Client: What is the target, and how does the starting design sit on it?

Consultant: The target is a cyclic nucleotide-binding protein from Alphaproteobacteria, possibly just one domain of it, and the binder is a 90-residue minibinder. All structures and effects here come from a prediction model, with no binding measured.

Target: MQLTLEKILVLKNVPLFAGVPESALSDFIAASEEIAAMVGSDIIKEGEMWSDMYVILQGQVRLHKNGKTFKEFSTNDIFGELGALDPAPSDVTVTATDDTMMFKISGEALYRLMNEHKSLERSIIVSLCRHLRAANAAGLT

Starting design: NKLKEASTALFWAYLQLKKNAGEVSPELLKKLRKIEEKEFPKVGGNLIGSIEAQRKFLAVLKRAVEKSKNPEKFRRGYEQAKKELEEAEQ

Here is the predicted structure of the unmutated complex.
């Protein structure tokens, strides 16, 4: 209740939720699980089925394999939207590089919320487009 | 369930202190971190302390908030964590 209101305020700082009404944020919170991870904890291990999206409320994670870091995400970033929308075994390990608090939402719940809240669906689509553009830009070099 | 919820509330309150470390006793922050490391094992992908560990953490958290430069800034997080732990004990 009061904690839920505080979570809504925190989520408003996440760019994914810009323009998303508070009713959709409340539904997102209700469908999500809170994950607390100390630095060094693995959130997803290589080979594990990846079917959830994560929203970092505070902290930092890195995506890595064979000692090489491919990507880092920090406070207000999201990751795993591809896995939530199109589940597959993970090609990488995701590890907390700082003490981290996240929301975790299953792909099933995410699809339901996207169907109920077009503003959220639009934000997810834009996020995917931005990631695709970044990947294409990296390939041009 | 209730034990997990209380643990995550404590961890969130600790993260708020850590985010504002310049306003908080470094000694008390280190004490909070050590309790988490030693007494909050990872269960089902999340940190979940026993009732004893959580009460120990809450006591240190209370002290850290009271001795901070601006206790009102952190009071709501502390009170929420306290409330959730009390519910988990029932």
């Amino acid at each position: 209740m009061q904690l839920t209101l505080e979570k809504i305020l925190v989520l408003k700082n996440v760019p994914l939720f810009a323009g998303v009404p508070e009713s959709a944020l409340s539904d997102f919170i209700a469908a999500s699980e809170e994950i607390a991870a100390m630095v060094g904890s693995d959130i997803i291990k290589e080979g594990e089925m990846w079917s959830d999206m994560y929203v970092i409320l505070q902290g930092q994670v890195r995506l890595h394999k064979n000692g090489k870091t491919f990507k880092e995400f920090s406070t207000n970033d999201i990751f795993g939207e591809l896995g939530a929308l199109d589940p597959a075994p993970s090609d990488v390990t995701v590890t907390a590089t700082d003490d981290t608090m996240m929301f975790k939402i299953s792909g099933e719940a995410l699809y339901r919320l996207m169907n109920e809240h077009k503003s959220l669906e639009r934000s997810i689509i834009v996020s995917l487009c931005r990631h695709l553009r970044a990947a294409n830009a990296a390939g041009l070099t | 369930n209730k034990l997990k919820e209380a643990s995550t509330a404590l961890f969130w309150a600790y993260l708020q202190l850590k985010k504002n470390a310049g306003e908080v006793s470094p000694e008390l922050l280190k004490k909070l971190r050590k309790i988490e490391e030693k007494e909050f094992p990872k269960v089902g992908g999340n940190l979940i302390g026993s009732i004893e560990a959580q009460r120990k953490f809450l006591a240190v958290l209370k002290r850290a908030v009271e001795k901070s430069k601006n206790p009102e800034k952190f009071r709501r997080g502390y009170e929420q964590a306290k409330k959730e732990l009390e519910e988990a004990e029932q």

The binder's first helix lies across the target's strands. Its F11, W12 and L15 rest on a patch formed by target A36, L57, Q58, D99 and M101. Around them, binder K4, K18, R33 and R76 form salt bridges with acidic target residues, while a short strand region of the binder follows the target from E34 to D42.

Client: What happens with L15D in the binder's first helix?

Consultant: Predicted binding is much weaker. Leucine lies against target Q58 and D99, with a backbone hydrogen bond to Q58, whereas the mutant has no reliable pose. Aspartate probably gives up nonpolar contact while placing a negative charge beside D99.

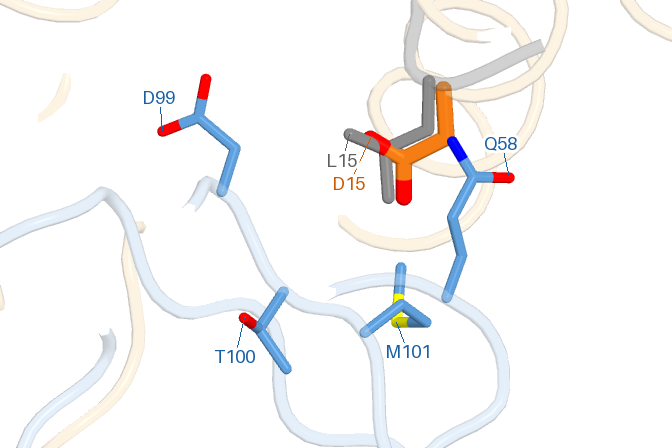
L15D overlaid on the earlier pose near target Q58, D99 and M101, with the old side chain gray, the new one orange and target residues blue. Here and below, any dashes link polar atoms that lie close in one sampled model; the description keeps to bonds found in a majority of the models.

Client: And K42I+R76I?

Consultant: Predicted affinity is lower. Binder K42, in the first strand, hydrogen-bonds to the backbone of target D42, and R76, in the fourth helix, pairs with target E6. Isoleucine can do neither: I42 only grazes S41, and I76 has no lasting contact. Either loss could be responsible.

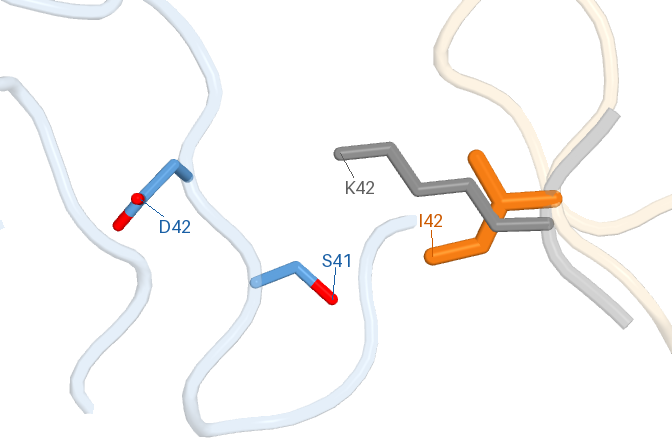
K42I beside target S41 and D42.

Client: How does L15Q fare?

Consultant: It underperforms badly in silico, with no dependable placement on the target. Glutamine is uncharged, so repulsion from target D99 cannot be the whole story at this position. Leucine's nonpolar bulk against Q58 and D99 seems to matter.

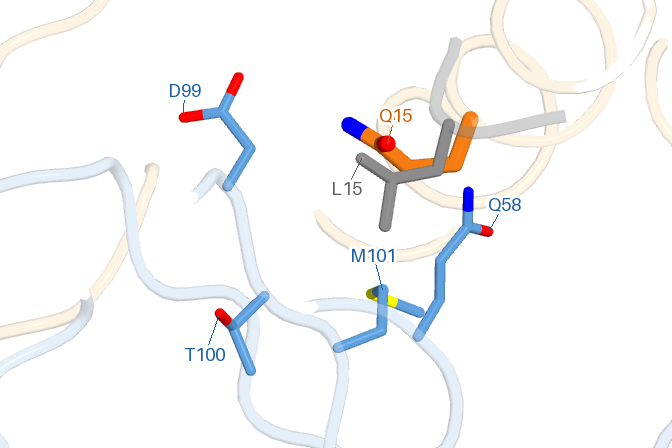
L15Q among target Q58, D99, T100 and M101.

Client: What about its neighbor, with Q16L?

Consultant: The modelled interaction gets much weaker. Binder Q16 hydrogen-bonds to target Q58, which a leucine side chain cannot do, and the mutant finds no convincing pose. That suggests this spot needs a polar partner.

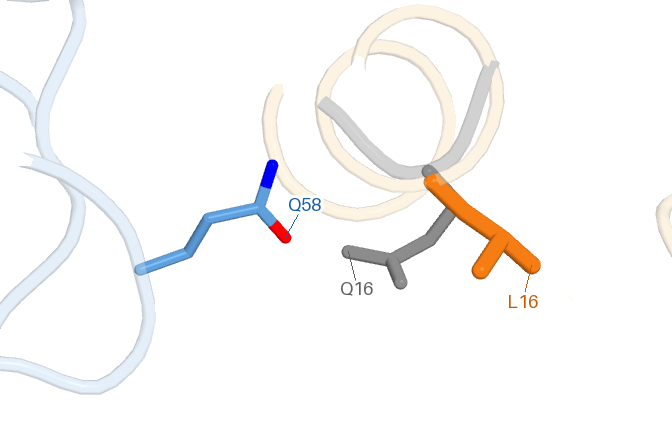
Q16L overlaid on the earlier pose beside target Q58.

Client: What does L15A+R33Y do?

Consultant: Predicted affinity is far lower, and the binder's position becomes uncertain. Alanine removes most of the side chain resting on target Q58 and D99, while tyrosine removes the charge that binder R33, in the second helix, offers D99. Their effects cannot be separated.

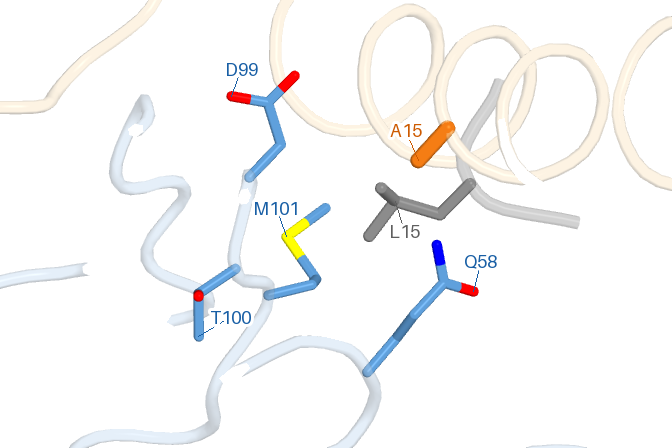
L15A near target Q58, D99 and M101.

Client: Suppose the first helix gets T8P.

Consultant: Predicted binding is weaker. Threonine's hydrogen bond to target E34 gives way to proline packing against E34 and M101. Binder F11 gains contact with T100, and G45 a backbone bond to M38, but the K4 salt bridge to target E33, the K18 bridge to D98 and the L15 bond to Q58 disappear. Proline may distort the helix enough to shift contacts along its length.

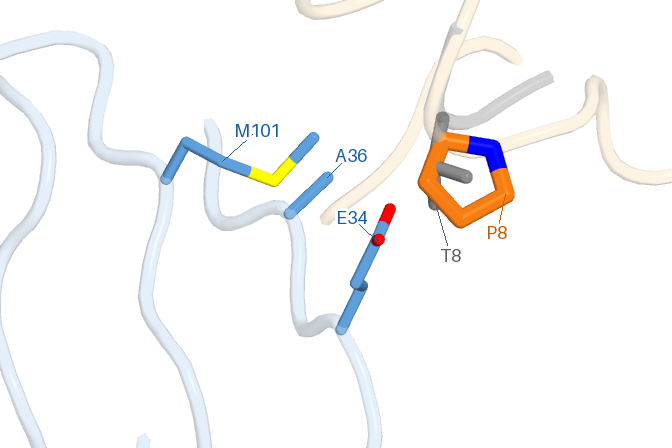
T8P beside target E34, A36 and M101.

Client: And W12S, one turn along?

Consultant: The modelled interaction weakens sharply, leaving no trustworthy pose. Tryptophan spreads its rings over target L57 and M101, and a small, polar serine presumably leaves that hydrophobic surface uncovered.

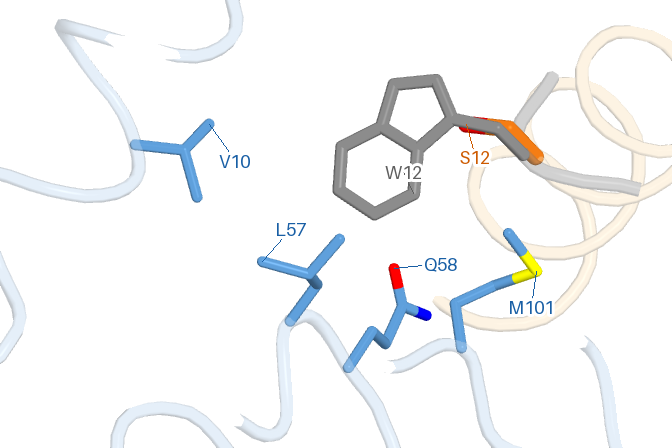
W12S near target V10, L57, Q58 and M101.

Client: How about P41V+K42Q, in the binder's first strand?

Consultant: This mutant outperforms in silico and becomes the parent sequence. Neither proline nor valine at 41 makes steady target contact. Q42 exchanges lysine's bond to target D42 for hydrogen bonds to the backbone of target A36 and M38, and nestles against A37 and S41. Binder L47 gains a backbone bond to target A36, although binder E37 leaves M38 and binder E36 now sits near the like-charged D99. Glutamine's amide, both donor and acceptor, suits exposed backbone, but valine could also help by changing the strand's shape.

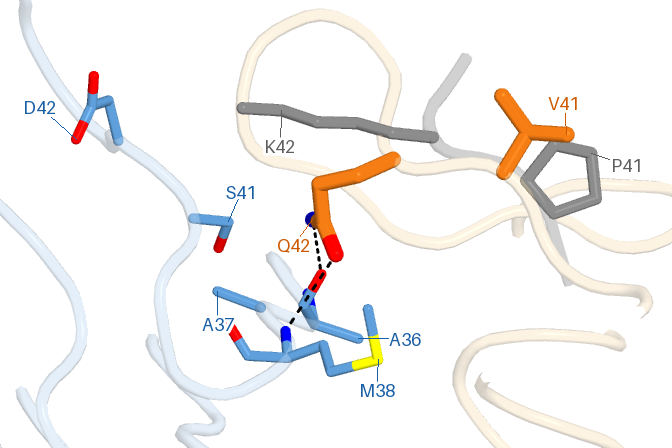
P41V+K42Q alongside target A36, A37, M38, S41 and D42.

Client: On that parent, what comes of G45I+Q80I?

Consultant: Predicted affinity drops steeply, and no pose is well supported. Binder G45, in a loop, only brushes target I35 and A36, while Q80, in the fourth helix, has no stable contact in this parent. Lost contacts don't explain the result, though the loop may need glycine's flexibility or small size.

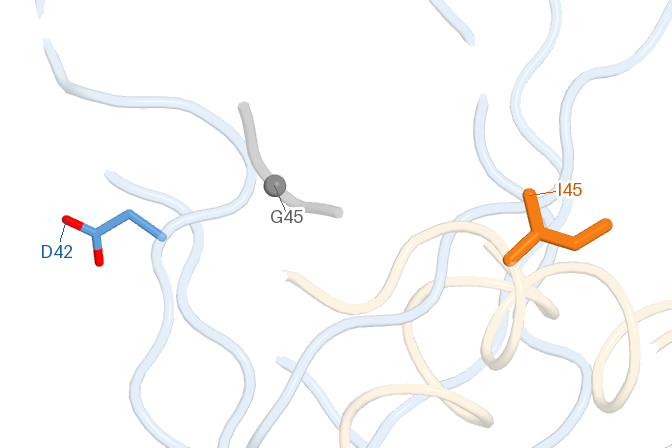
G45I overlaid on the earlier pose near target D42.

Client: And L15V+Q42R?

Consultant: Predicted binding is much weaker, with no settled pose. Valine is shorter than the leucine touching target D99 and less suited to a helix. Arginine replaces the amide bonded to the backbone of target A36 and M38. Either substitution could do the damage.

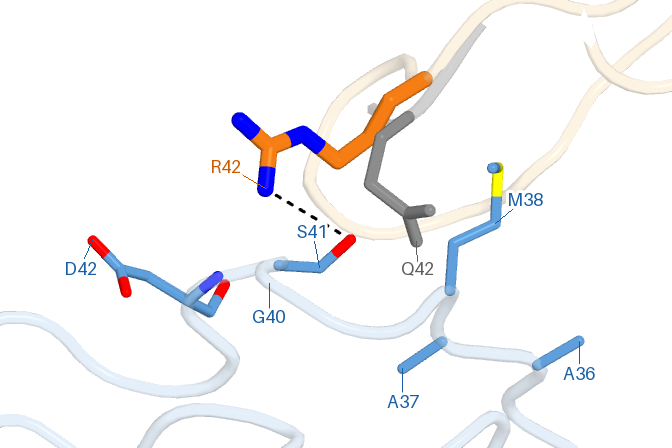
Q42R near target A36, A37, M38 and S41.

Client: What does F11I+W12I give?

Consultant: It underperforms by a wide margin in silico, and its placement is unreliable. In the parent sequence, F11 covers target A36, A37, D99 and M101, and W12 covers L57 and M101. Isoleucine is hydrophobic too, so ring size or shape probably matters at one or both positions.

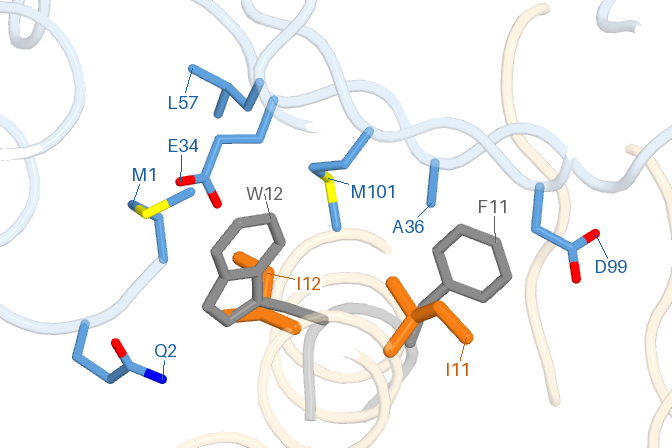
F11I+W12I overlaid on the earlier pose near target A36, L57, D99 and M101.

Client: What about W12Y?

Consultant: The modelled interaction gets weaker. Tyrosine keeps target M101, and both touches and hydrogen-bonds to Q2, while binder F11 picks up M38. Contact with L57 is gone, however. The smaller ring appears to preserve only part of what tryptophan provides.

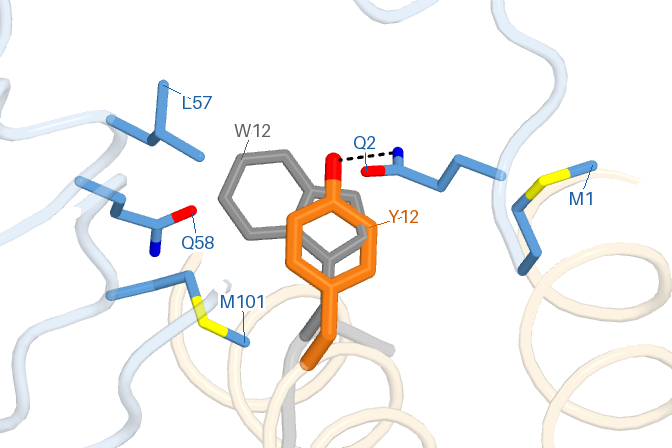
W12Y near target Q2, L57 and M101.

Client: How does K18I+Q42H compare with the parent sequence?

Consultant: Its predicted affinity is far lower, and no clear pose emerges. Isoleucine cannot form the salt bridges of binder K18 with target D98 and D99. Histidine's rigid ring may also miss the target backbone that Q42 reaches at A36 and M38. The blame cannot be assigned to just one.

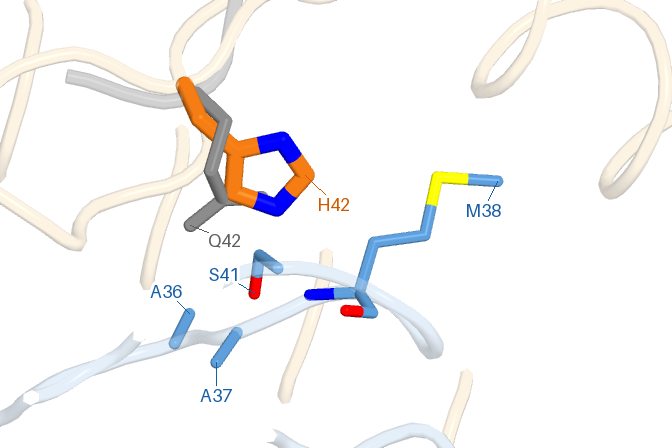
Q42H beside target A36, A37, M38 and S41.

Client: And L47E+G77R?

Consultant: Predicted binding is far weaker, without a credible pose. Binder L47, in the second strand, shares a backbone bond with target A36 and leans on A36 and M38, nonpolar company that probably suits glutamate poorly. G77 has no steady target contact, but a large arginine there could disturb the binder's fold.

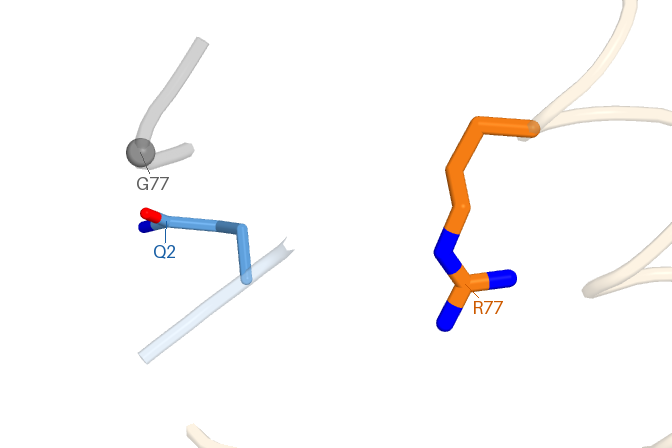
G77R overlaid on the earlier pose near target Q2.

Client: What is the effect of F11Y?

Consultant: The modelled interaction gets much weaker. Like phenylalanine, tyrosine sits against target A36, D99 and M101, and it adds hydrogen bonds to D99 and the backbone of A37 and T100. Both it and binder Q42 stop packing against target A37. The contacts hardly explain so large a drop, though burying a hydroxyl may cost more than its bonds return.

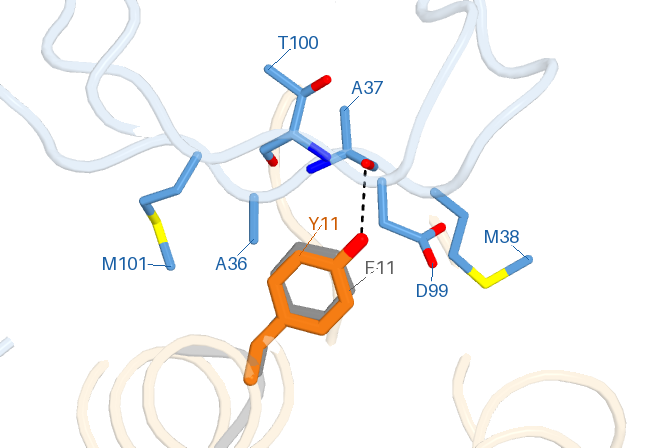
F11Y among target A36, A37, D99, T100 and M101.

Client: And E36K, in the binder's second helix?

Consultant: Predicted affinity is higher, so E36K joins the parent sequence. The binder's glutamate touches target M38 but lies close to D99, another negative charge. Lysine keeps the M38 contact, rests against D99 and forms a salt bridge with it. Turning repulsion into attraction is the likely reason for the gain.

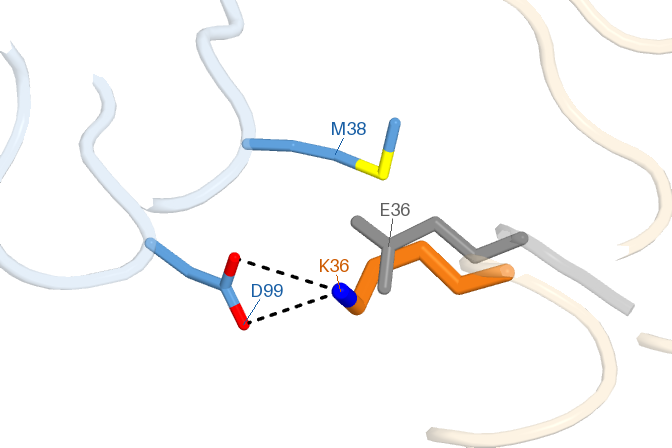
E36K beside target M38 and D99.

Client: From there, what does W12Q+K19E do?

Consultant: It underperforms heavily in silico. W12 touches target Q2, L57 and M101, whereas glutamine keeps only M101. Binder E19 hydrogen-bonds to Q58, where lysine simply packed, but Q16 loses its own bond to Q58. Binder T8 also leaves target E34, while K4 gains packing against E33. Losing the ring fits the other results at position 12, though K19E may contribute.

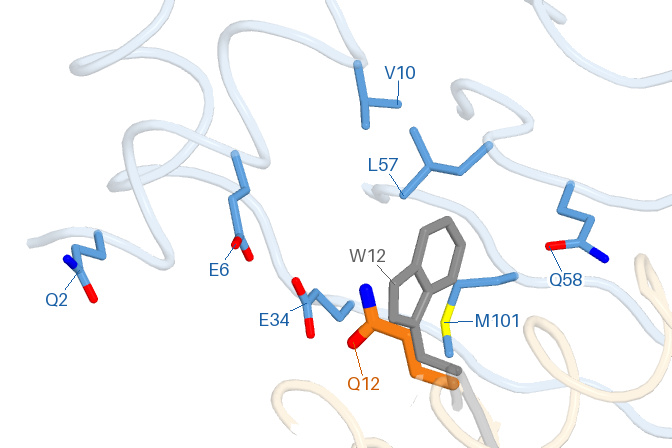
W12Q near target Q2, L57, Q58 and M101.

Client: What about K4Q+F11W?

Consultant: Predicted binding is weaker. Binder Q4 loses lysine's salt bridge to target E33 and finds no lasting replacement. W11 keeps A36, D99 and M101, adds M38 and hydrogen-bonds to the T100 backbone, while binder Q80 regains target L3. The larger ring seems to find room, but whether it hurts or offsets the lost charge is unresolved.

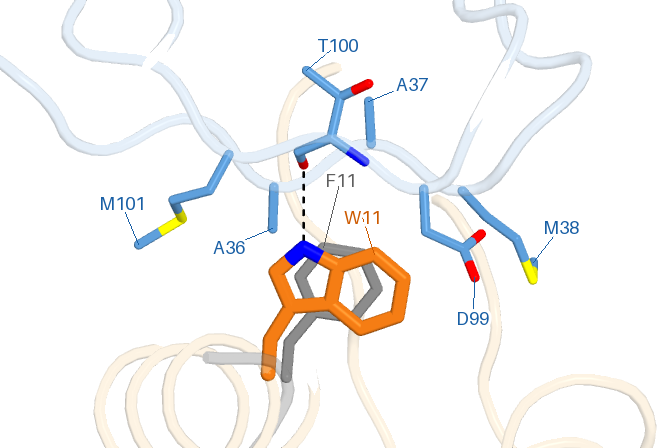
F11W among target A36, M38, D99, T100 and M101.

Client: And F11L+K18N?

Consultant: The modelled interaction is far weaker, and the pose is no longer reliable. Leucine removes the flat ring lying on target A36, D99 and M101, and asparagine removes the charge paired with D98 and D99. Both are plausible causes.

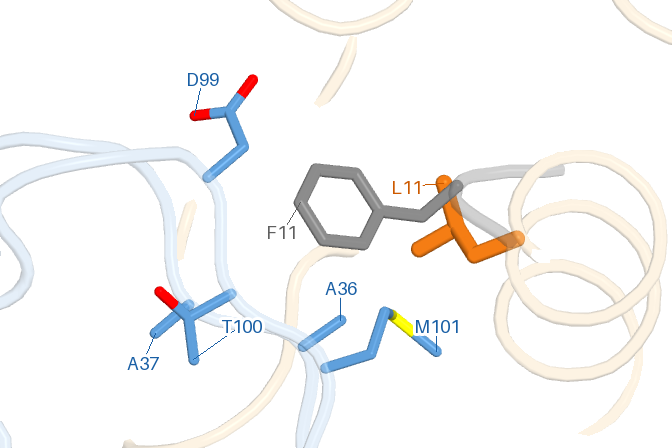
F11L near target A36, D99 and M101.

Client: Which design comes out best overall?

Consultant: The one carrying E36K+P41V+K42Q. Its predicted binding is far stronger than the starting design's, and its interface is modelled with confidence.

Final design: NKLKEASTALFWAYLQLKKNAGEVSPELLKKLRKIKEKEFVQVGGNLIGSIEAQRKFLAVLKRAVEKSKNPEKFRRGYEQAKKELEEAEQ

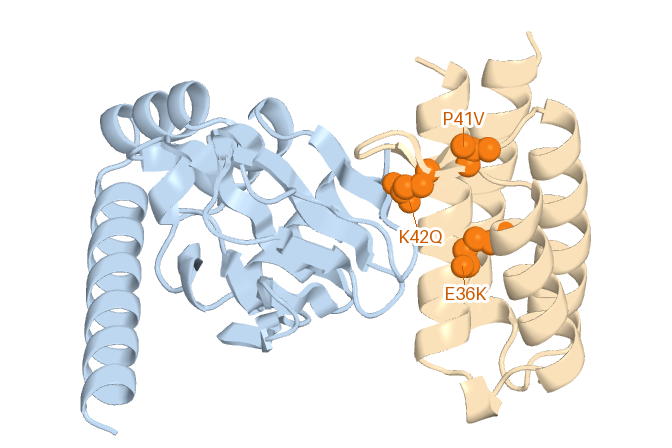
The whole final complex, with the target pale blue, the binder pale orange and the side chains that differ from the start as orange spheres.

Client: So what does this target want from a binder?

Consultant: The predictions favor a hydrophobic core on the binder's first helix: phenylalanine at 11 over target A36 and M101, tryptophan at 12 over L57 and M101, and leucine at 15 against Q58 and D99. Beside it, they favor a hydrogen-bonding glutamine at 16 for Q58.

Around that core, they favor positive charge facing the target's acids, most clearly binder K36 at D99. Binder K18 at D98 and D99, and K4 at E33, look useful too, though neither is changed alone. Along the target's A36 to M38 stretch, they favor Q42, introduced together with V41, for backbone hydrogen bonds, and probably a nonpolar L47.

They disfavor negative charge near target D99, proline at binder position 8, and smaller or more polar side chains in the core. Extra hydrogen bonds are not enough in themselves: tyrosine adds them at either 11 or 12, yet predicted affinity is lower in both cases.